The target is a PRC-barrel domain-containing protein from Nitrobacteraceae, possibly a single domain of it, and the starting design is an 87-residue helical minibinder.

Target: MISLAALGGILAVLSSNPALPQAGVALVKVDLNVVAQGYRMSKLIGSTVSNDKNEKIGSLDDVIAAKDKKQLDFAILQVGGFLGVGGHLVAVPFDSLTIDDTGSKITLPGASKEELKKLSEFHYRSS

Starting design: DEEEDIIFNVKRMKRAVNRAQREAGELLKLAKERAKKNPAAAKVIAFLKKKIEQYDVLLEELDELEDKPNAKKFEPVYQKFVVLMAQ

A model of the two together, with the target as the first chain:
């Protein structure tokens, strides 16, 4: 026998933590000027990454968006191999990159291949 | 427009070549480990080193096209890419 108090308890539990919004992002107006000022990742991926001395240190292989929106995103860089060894991947904070106004040049200030090779090798999660 | 298309294609080709070079590098590590026990691994090592070098040359050509896109120079580099990646 389900009492009215039991039904009230079920309803209170359902209402105590509001359900996640059903509305999609497309239903919320955004400032298109701010959006247009952003970087297009599809145009950045594959780009050469250089240091302050205009020396190539690698290329941008991908950008990892953090699952937690309060965390920083990461850039995955392909760093070339050294004598008889193929290149490998390293991760750096995305905001460590300097991208020019046109999105054409990507710089990692102060970087060297030697220092990047000291970082732990990154591996994409295949599955 | 044409130059933007070339640059976009070059960047995607670079990413593919970089992946192939990383994979060849991993195979090269394995082949070097087997060379301690199997002299026949020497031919595999030589082959992989040559592939990695060919990828380096192709990446340099792609970097140049990224910096100075040119349709006439793009075509032979694209053909080289197709041939090398089919191997």
């Amino acid at each position: 026998m389900i009492s009215l108090a039991a039904l009230g308890g079920i309803l209170a539990v359902l209402s105590s933590n509001p359900a996640l919004p059903q509305a999609g992002v497309a239903l919320v107006k955004v400032d298109l000027n701010v959006v247009a000022q952003g970087y297009r990742m599809s145009k950045l991926i594959g780009s050469t990454v250089s240091n302050d001395k205009n020396e190539k240190i690698g290329s941008l292989d991908d950008v990892i968006a953090a699952k937690d929106k309060k965390q920083l995103d990461f850039a995955i860089l392909q760093v070339g191999g050294f004598l008889g060894v193929g290149g490998h991947l390293v991760a750096v904070p995305f905001d460590s990159l300097t991208i020019d106004d046109t999105g054409s040049k990507i710089t990692l200030p102060g970087a060297s291949k030697e220092e990047l090779k000291k970082l732990s090798e990154f591996h994409y999660r295949s599955s | 427009d044409e130059e933007e298309d070339i640059i976009f294609n070059v960047k995607r080709m670079k990413r593919a070549v970089n992946r192939a070079q990383r994979e060849a590098g991993e195979l090269l590590k394995l082949a070097k480990e087997r060379a301690k026990k199997n002299p026949a691994a020497a031919k595999v090592i030589a082959f992989l080193k040559k592939k990695i070098e060919q990828y380096d040359v192709l990446l340099e050509e792609l970097d140049e096209l990224e910096d100075k896109p040119n349709a006439k120079k793009f075509e032979p580099v694209y053909q080289k890419f197709v041939v090398l990646m089919a191997q």

The binder's first helix lies across the target's strands and loops. Lys11, Lys14 and Arg15 meet target residues 43 to 48, with Arg15 also reaching Asp61 and Asp62, while Asn18 and Arg22 rest against the target's Gln78. From the second helix, Asp63 and Glu66 hydrogen-bond to the target's Thr48.

All structures here are models, and every verdict on binding is computed rather than measured. Each mutant is compared with the parent, the best design so far. Replacements are always in the binder.

## Mutant 1

Arg22 forms a salt bridge with the target's Asp61, hydrogen-bonds to Gln78 and lies against Gly87, His88 and Leu89. What does Arg22 to Met do?

Result: Predicted affinity is far lower, and no reliable pose emerges. Methionine is long enough to pack but lacks arginine's charge and hydrogen-bond donors, which are probably what this site needs.

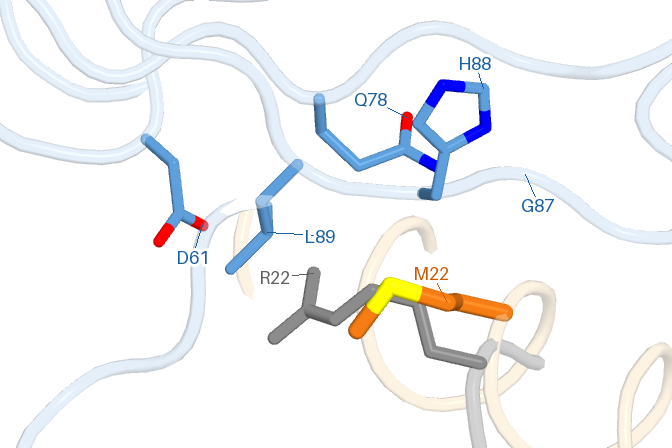
Arg22 to Met beside target Asp61, Gln78, His88 and Leu89, with the old side chain gray, the new one orange and target residues blue. In every panel, a dashed line is a polar contact in that particular model; the text follows the consensus of the predictions, so the two can differ.

## Mutant 2

Lys14 hydrogen-bonds to the target's Thr48 and Gly46 backbone, and Gly25 grazes its Gly86. How do Lys14 to Ser and Gly25 to His fare together?

Result: The mutant ranks far lower and cannot be placed with confidence. Serine may be too short to reach lysine's partners, or histidine may crowd the target's loop.

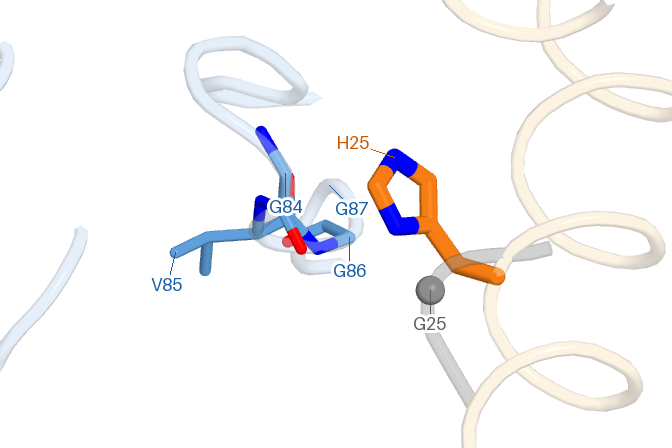
Gly25 to His, with target residues Gly84 to Gly87.

## Mutant 3

Lys49, on the second helix, has no lasting contact with the target. What follows from Lys49 to Gln?

Result: The replacement is predicted to be harmless, and the parent stays. Glutamine finds no steady partner either, so the charge here seems to matter little.

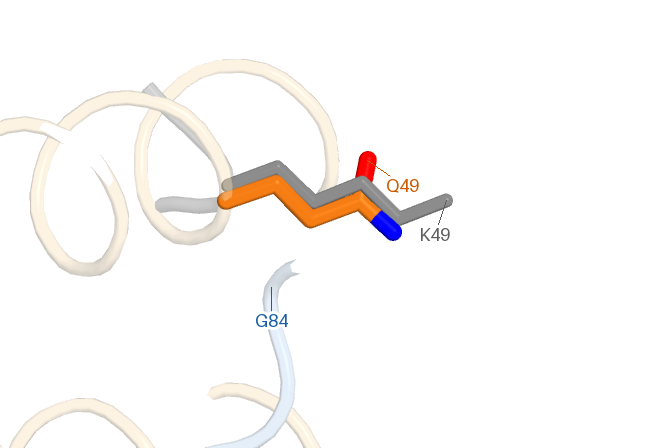
Lys49 to Gln, with target Gly84.

## Mutant 4

Gln21 brushes the target's Gly86 and Gly87, Arg22 bridges to Asp61, Glu26 sits near the like-charged Glu121, and Glu66 hydrogen-bonds to Thr48. What comes of Gln21 to Lys, Arg22 to Met, Glu26 to Ala and Glu66 to Gln?

Result: The set is predicted to impair binding severely, leaving the pose uncertain. Met22 alone had a similar effect, so little can be learned about the others.

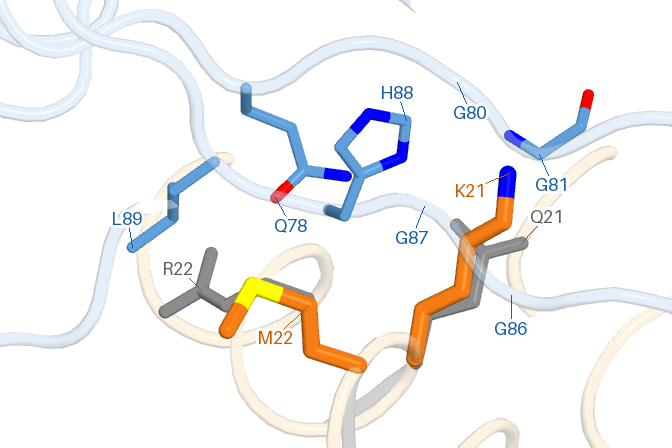
Arg22 to Met and Gln21 to Lys laid onto the parent's pose, near target Gln78 and Gly86 to Leu89.

## Mutant 5

Leu27, Ala40, Ala46 and Lys68 make no steady contact with the target. What about Leu27 to Lys, Ala40 to Gly, Ala46 to Pro and Lys68 to Asn?

Result: The mutant ranks level with the parent and is not kept. The new residues also stay off the interface, which may be why even glycine and proline, usually unfavorable in helices, are tolerated.

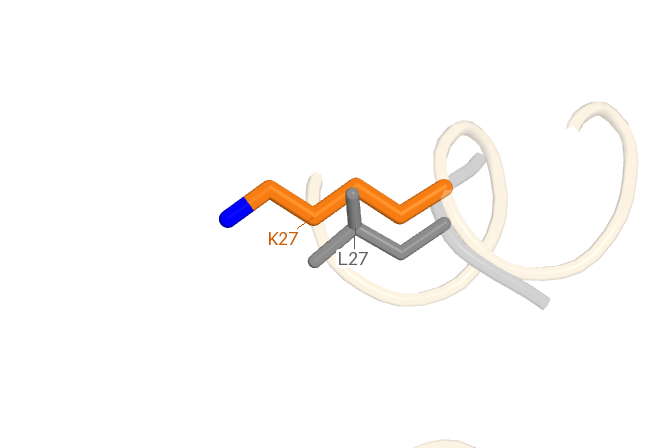
Leu27 to Lys, with no target residue near enough to draw.

## Mutant 6

Lys11 hydrogen-bonds to the target's Ser47 and Lys43 backbone. Lys14 bonds to Gly46 and Thr48, Arg22 pairs with Asp61, and Glu26 lies near Glu121. How does the design respond to Lys11 to Glu, Lys14 to Ser, Arg22 to Leu and Glu26 to Ala?

Result: Predicted affinity is much lower, with no dependable model of the complex. Any relief of repulsion at position 26 is probably outweighed by losing the basic side chains.

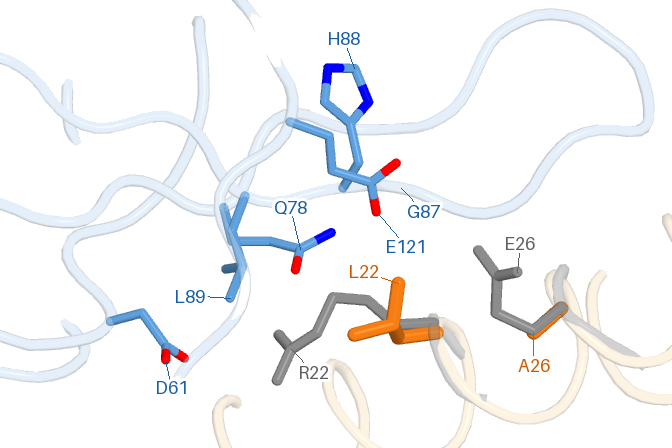
Arg22 to Leu and Glu26 to Ala laid onto the parent's pose, near target Asp61, Gln78, His88 and Glu121.

## Mutant 7

Arg15 touches the target's Ile45 and forms salt bridges with Asp61 and Asp62, while Lys11, Arg22 and Glu66 bond to Ser47, Gln78 and Thr48 respectively. What is the effect of Lys11 to Gln, Arg15 to Tyr, Arg22 to Leu and Glu66 to Tyr?

Result: The combination is predicted to be very harmful, and its pose is unresolved. Polar contacts are disturbed all along the interface, so no single replacement can be blamed.

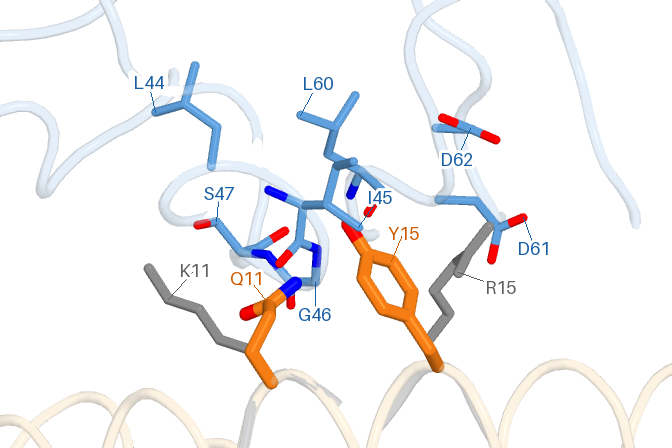
Lys11 to Gln and Arg15 to Tyr laid onto the parent's pose, near target Ile45, Ser47, Asp61 and Asp62.

## Mutant 8

Besides bonding to the target's Lys43 backbone and Ser47, Lys11 lies along Gly46 and Ser47. What happens with Lys11 to Asp alone?

Result: This mutant ranks far lower and has no trustworthy pose. Aspartate is short and cannot donate a hydrogen bond to a backbone carbonyl, so it likely loses both lysine's reach and its bonding.

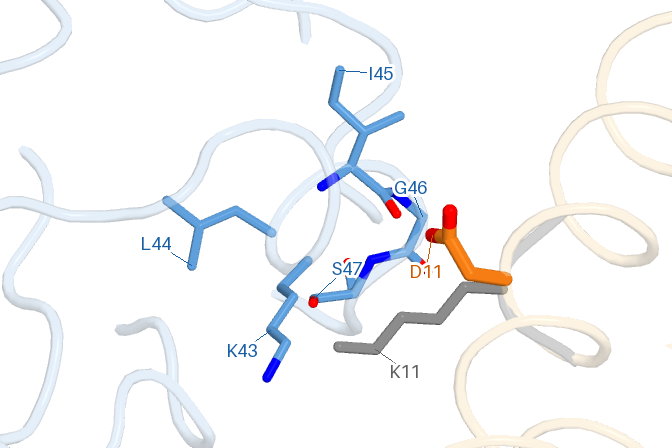
Lys11 to Asp laid onto the parent's pose, beside target residues Lys43 to Ser47.

## Mutant 9

Arg15 and Arg22 both pair with the target's Asp61. What do Arg15 to Tyr and Arg22 to His do?

Result: They are predicted to impair binding greatly, and the placement becomes uncertain. Neither ring carries a dependable positive charge, so Asp61 probably goes unpaired.

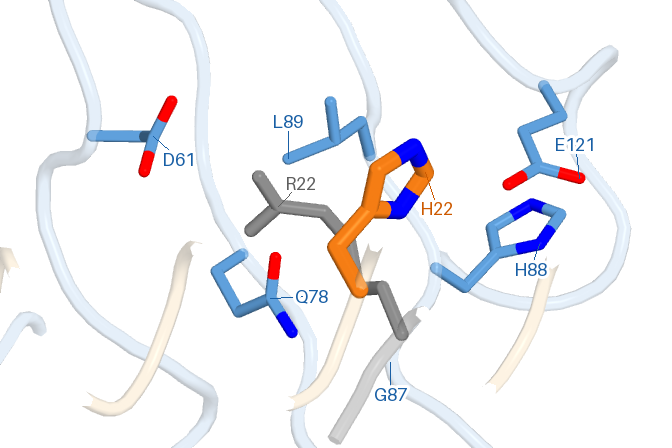
Arg22 to His, with target Asp61, Gln78, His88 and Leu89.

## Mutant 10

Gln21 only skims the target's Gly86 and Gly87. How does Gln21 to Asp fare?

Result: Predicted affinity is higher, and this mutant becomes the parent. Asp21 rests on Gly86 and hydrogen-bonds to the Gly87 backbone. The binder's Ile52 now meets Val85 and Gly86, although Arg22 loses touch with Gly87. A short carboxylate seems well placed to accept a backbone NH from this glycine-rich loop.

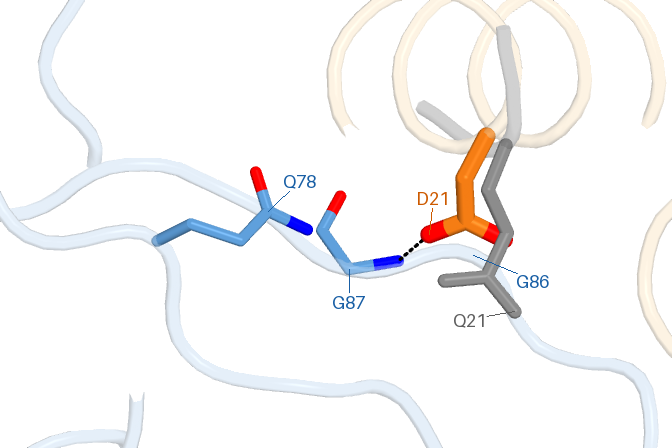
Gln21 to Asp, with target Gln78, Gly86 and Gly87.

## Mutant 11

The binder's Asp56 has no stable partner on the target. What does Asp56 to Gln bring?

Result: The replacement is predicted to be helpful and is carried forward. Gln56 lies against the target's Gly81 and Phe82 and hydrogen-bonds to the backbone of Phe82, Leu83 and Val85, while Ile52 lets go of Val85. Glutamine is longer and can both donate and accept, which probably suits the loop's exposed backbone.

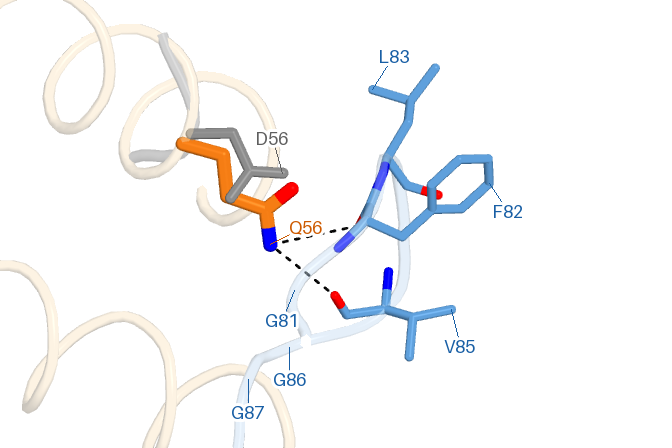
Asp56 to Gln, with target Gly81, Phe82, Leu83 and Val85.

## Mutant 12

Neither Leu27 nor Glu61 of the binder steadily touches the target. What follows from Leu27 to Lys with Glu61 to Gln?

Result: The mutant ranks higher, and both replacements are kept. The new residues remain off the interface, so contacts do not explain the gain. Lys27 also appeared in the neutral mutant 5, but neither replacement is tested alone.

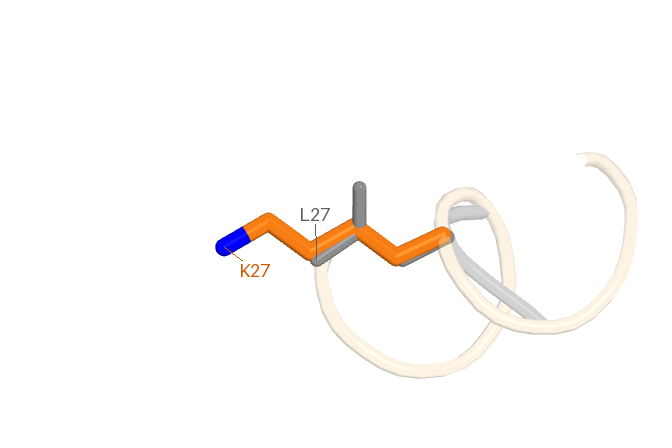
Leu27 to Lys, with no target residue within drawing range.

## Mutant 13

Phe8 grazes the target's Ser42, Asp21 bonds to the Gly87 backbone, Glu26 is near Glu121, and Lys32 has no partner. What comes of Phe8 to Met, Asp21 to Ser, Glu26 to Leu and Lys32 to Arg?

Result: Predicted affinity is lower. Met8 meets the target's Lys43 and Ser21 bonds to Gly86 instead of Gly87, while Leu26 and Arg32 make no lasting contact. The binder's Gln56 loses Gly81 and Val85, and Lys29 loses a salt bridge with Glu121. A looser hold on the loop may contribute.

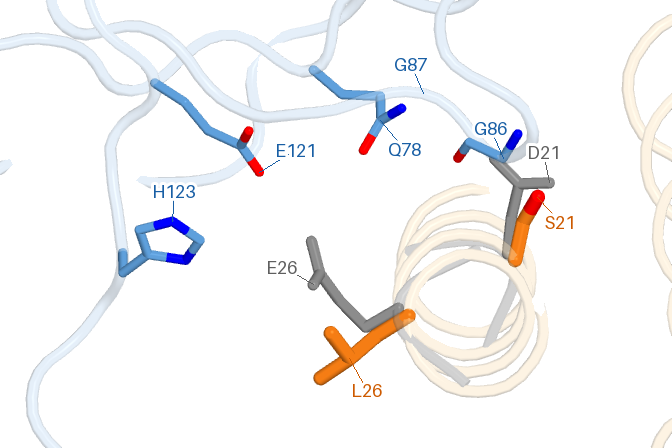
Asp21 to Ser and Glu26 to Leu, with target Gly86, Gly87 and Glu121.

## Mutant 14

Asp21 holds the target's Gly86 and Gly87, and Arg22 engages Asp61 and Gln78. How do Asp21 to Asn and Arg22 to Glu fare?

Result: The pair is predicted to be very harmful, with no convincing pose. Glu22 would bring a negative charge toward the target's Asp61, a likely cause, though Asn21 may play a part.

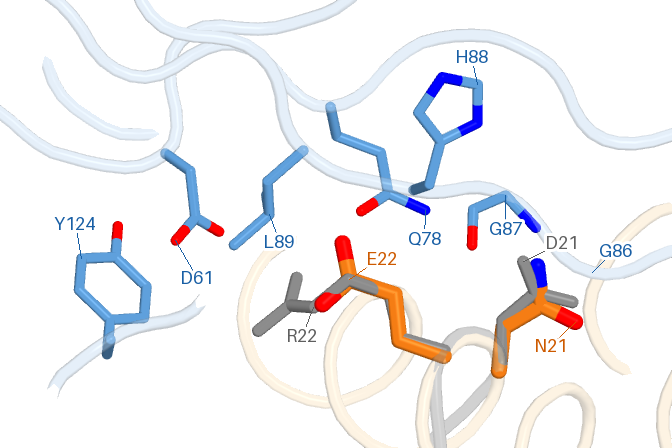
Arg22 to Glu and Asp21 to Asn laid onto the parent's pose, near target Asp61, Gln78, Gly86 and Gly87.

## Mutant 15

Ile52 sits on the target's Gly86, while Glu66 touches Ser47 and hydrogen-bonds to the side chain and backbone of Thr48. What do Ile52 to Glu and Glu66 to Val do?

Result: The mutant ranks much lower. Glu52 only brushes the loop, Val66 leaves the interface, and the Gln56 bond to Val85 and Lys29 bridge to Glu121 disappear. A charge beside a largely nonpolar loop and the loss of the Thr48 bonds could each be responsible.

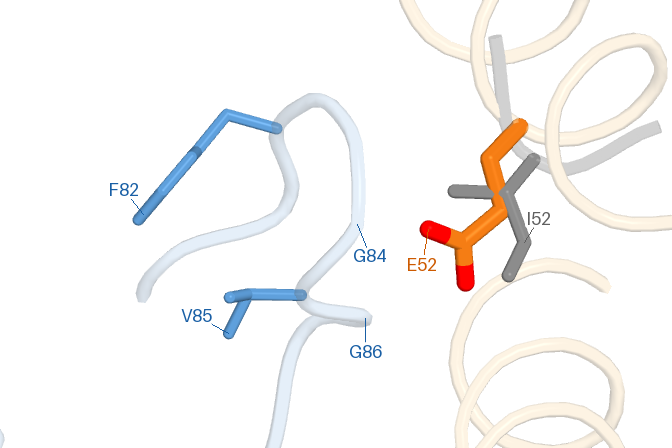
Ile52 to Glu, with target Phe82, Gly84, Val85 and Gly86.

## Mutant 16

Glu33, on the first helix, has no regular contact with the target. What about Glu33 to Ala?

Result: Predicted affinity is essentially unchanged, and the parent stays. Alanine suits a helix and likewise makes no steady contact, so probably little is lost or gained.

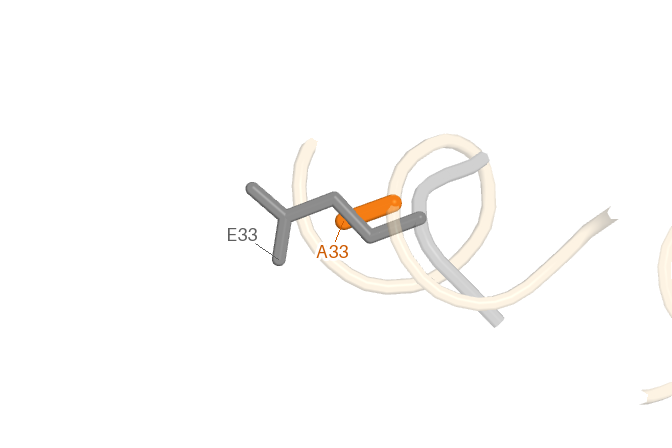
Glu33 to Ala, with no target residue close enough to show.

## Mutant 17

Arg15 touches the target's Ile45 and pairs with Asp61 and Asp62, whereas the binder's Asn9, Met13 and Leu59 have no steady partners. What is the effect of Asn9 to Glu, Met13 to Thr, Arg15 to Val and Leu59 to Ile?

Result: The set is predicted to improve binding and is carried forward whole. Val15 keeps only the Ile45 contact, Ile59 grazes the target's Lys56, and Glu9 and Thr13 stay clear. The source of the gain is unclear, but Arg15's salt bridges appear dispensable here, where Arg22 remains.

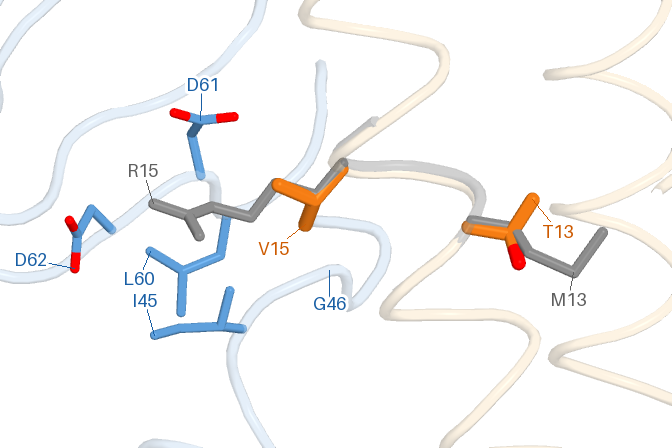
Arg15 to Val and Met13 to Thr, with target Ile45, Asp61 and Asp62.

## Mutant 18

Arg22 engages the target's Asp61, Gln78, His88 and Leu89, and Lys29 pairs with Glu121. What happens with Arg22 to Tyr and Lys29 to Asn?

Result: Predicted affinity is far lower. Tyr22 still lies against His88 and Leu89 and bonds to His123, but gives up Asp61 and Gln78. Asn29 has no partner, and Asn18 loses its bond to the target's Ser59. The binder's Arg19 takes up Asp61, apparently without making up for these losses.

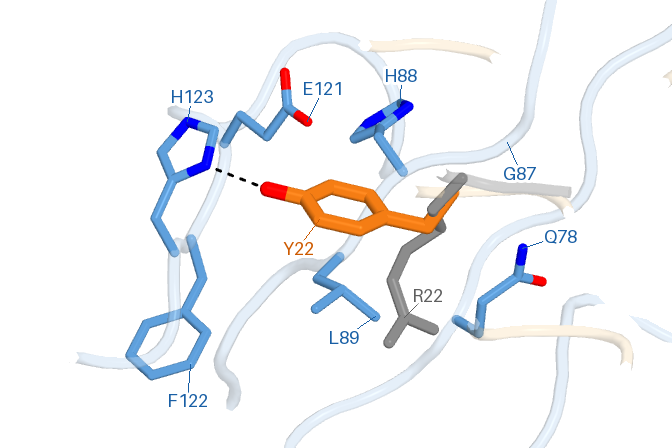
Arg22 to Tyr, with target Gln78, His88, Leu89 and His123.

## The final design

The best design is mutant 17, which ranks far above the start and has a confidently predicted interface. It carries Asn9 to Glu, Met13 to Thr, Arg15 to Val, Gln21 to Asp, Leu27 to Lys, Asp56 to Gln, Leu59 to Ile and Glu61 to Gln.

Final design: DEEEDIIFEVKRTKVAVNRADREAGEKLKLAKERAKKNPAAAKVIAFLKKKIEQYQVLIEQLDELEDKPNAKKFEPVYQKFVVLMAQ

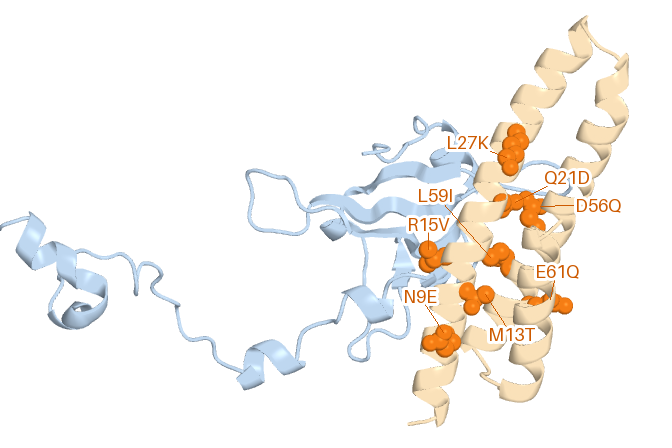
The final complex, with the target pale blue, the binder pale orange and side chains that differ from the start as orange spheres.

## What the target wants

The predictions favor long, basic side chains at two binder positions: Arg22 for the target's Asp61 and Gln78, and Lys11 for its Ser47 and Lys43 backbone. Every mutant that replaces either ranks far lower. At position 15, valine against the target's Ile45 can be enough.

They also favor polar groups that engage the backbone of the target's loop from Gly81 to Gly87, namely Asp21 and Gln56, each predicted to help as a single replacement. Nonpolar Ile52 rests on the same loop.

On less direct evidence, they favor keeping Lys14, Asp63 and Glu66 around the target's Thr48, Asn18 at its Ser59 and Lys29 at its Glu121. The changes to avoid are neutral or acidic residues at position 22, acidic ones at 11, and a charge at 52 combined with a nonpolar residue at 66.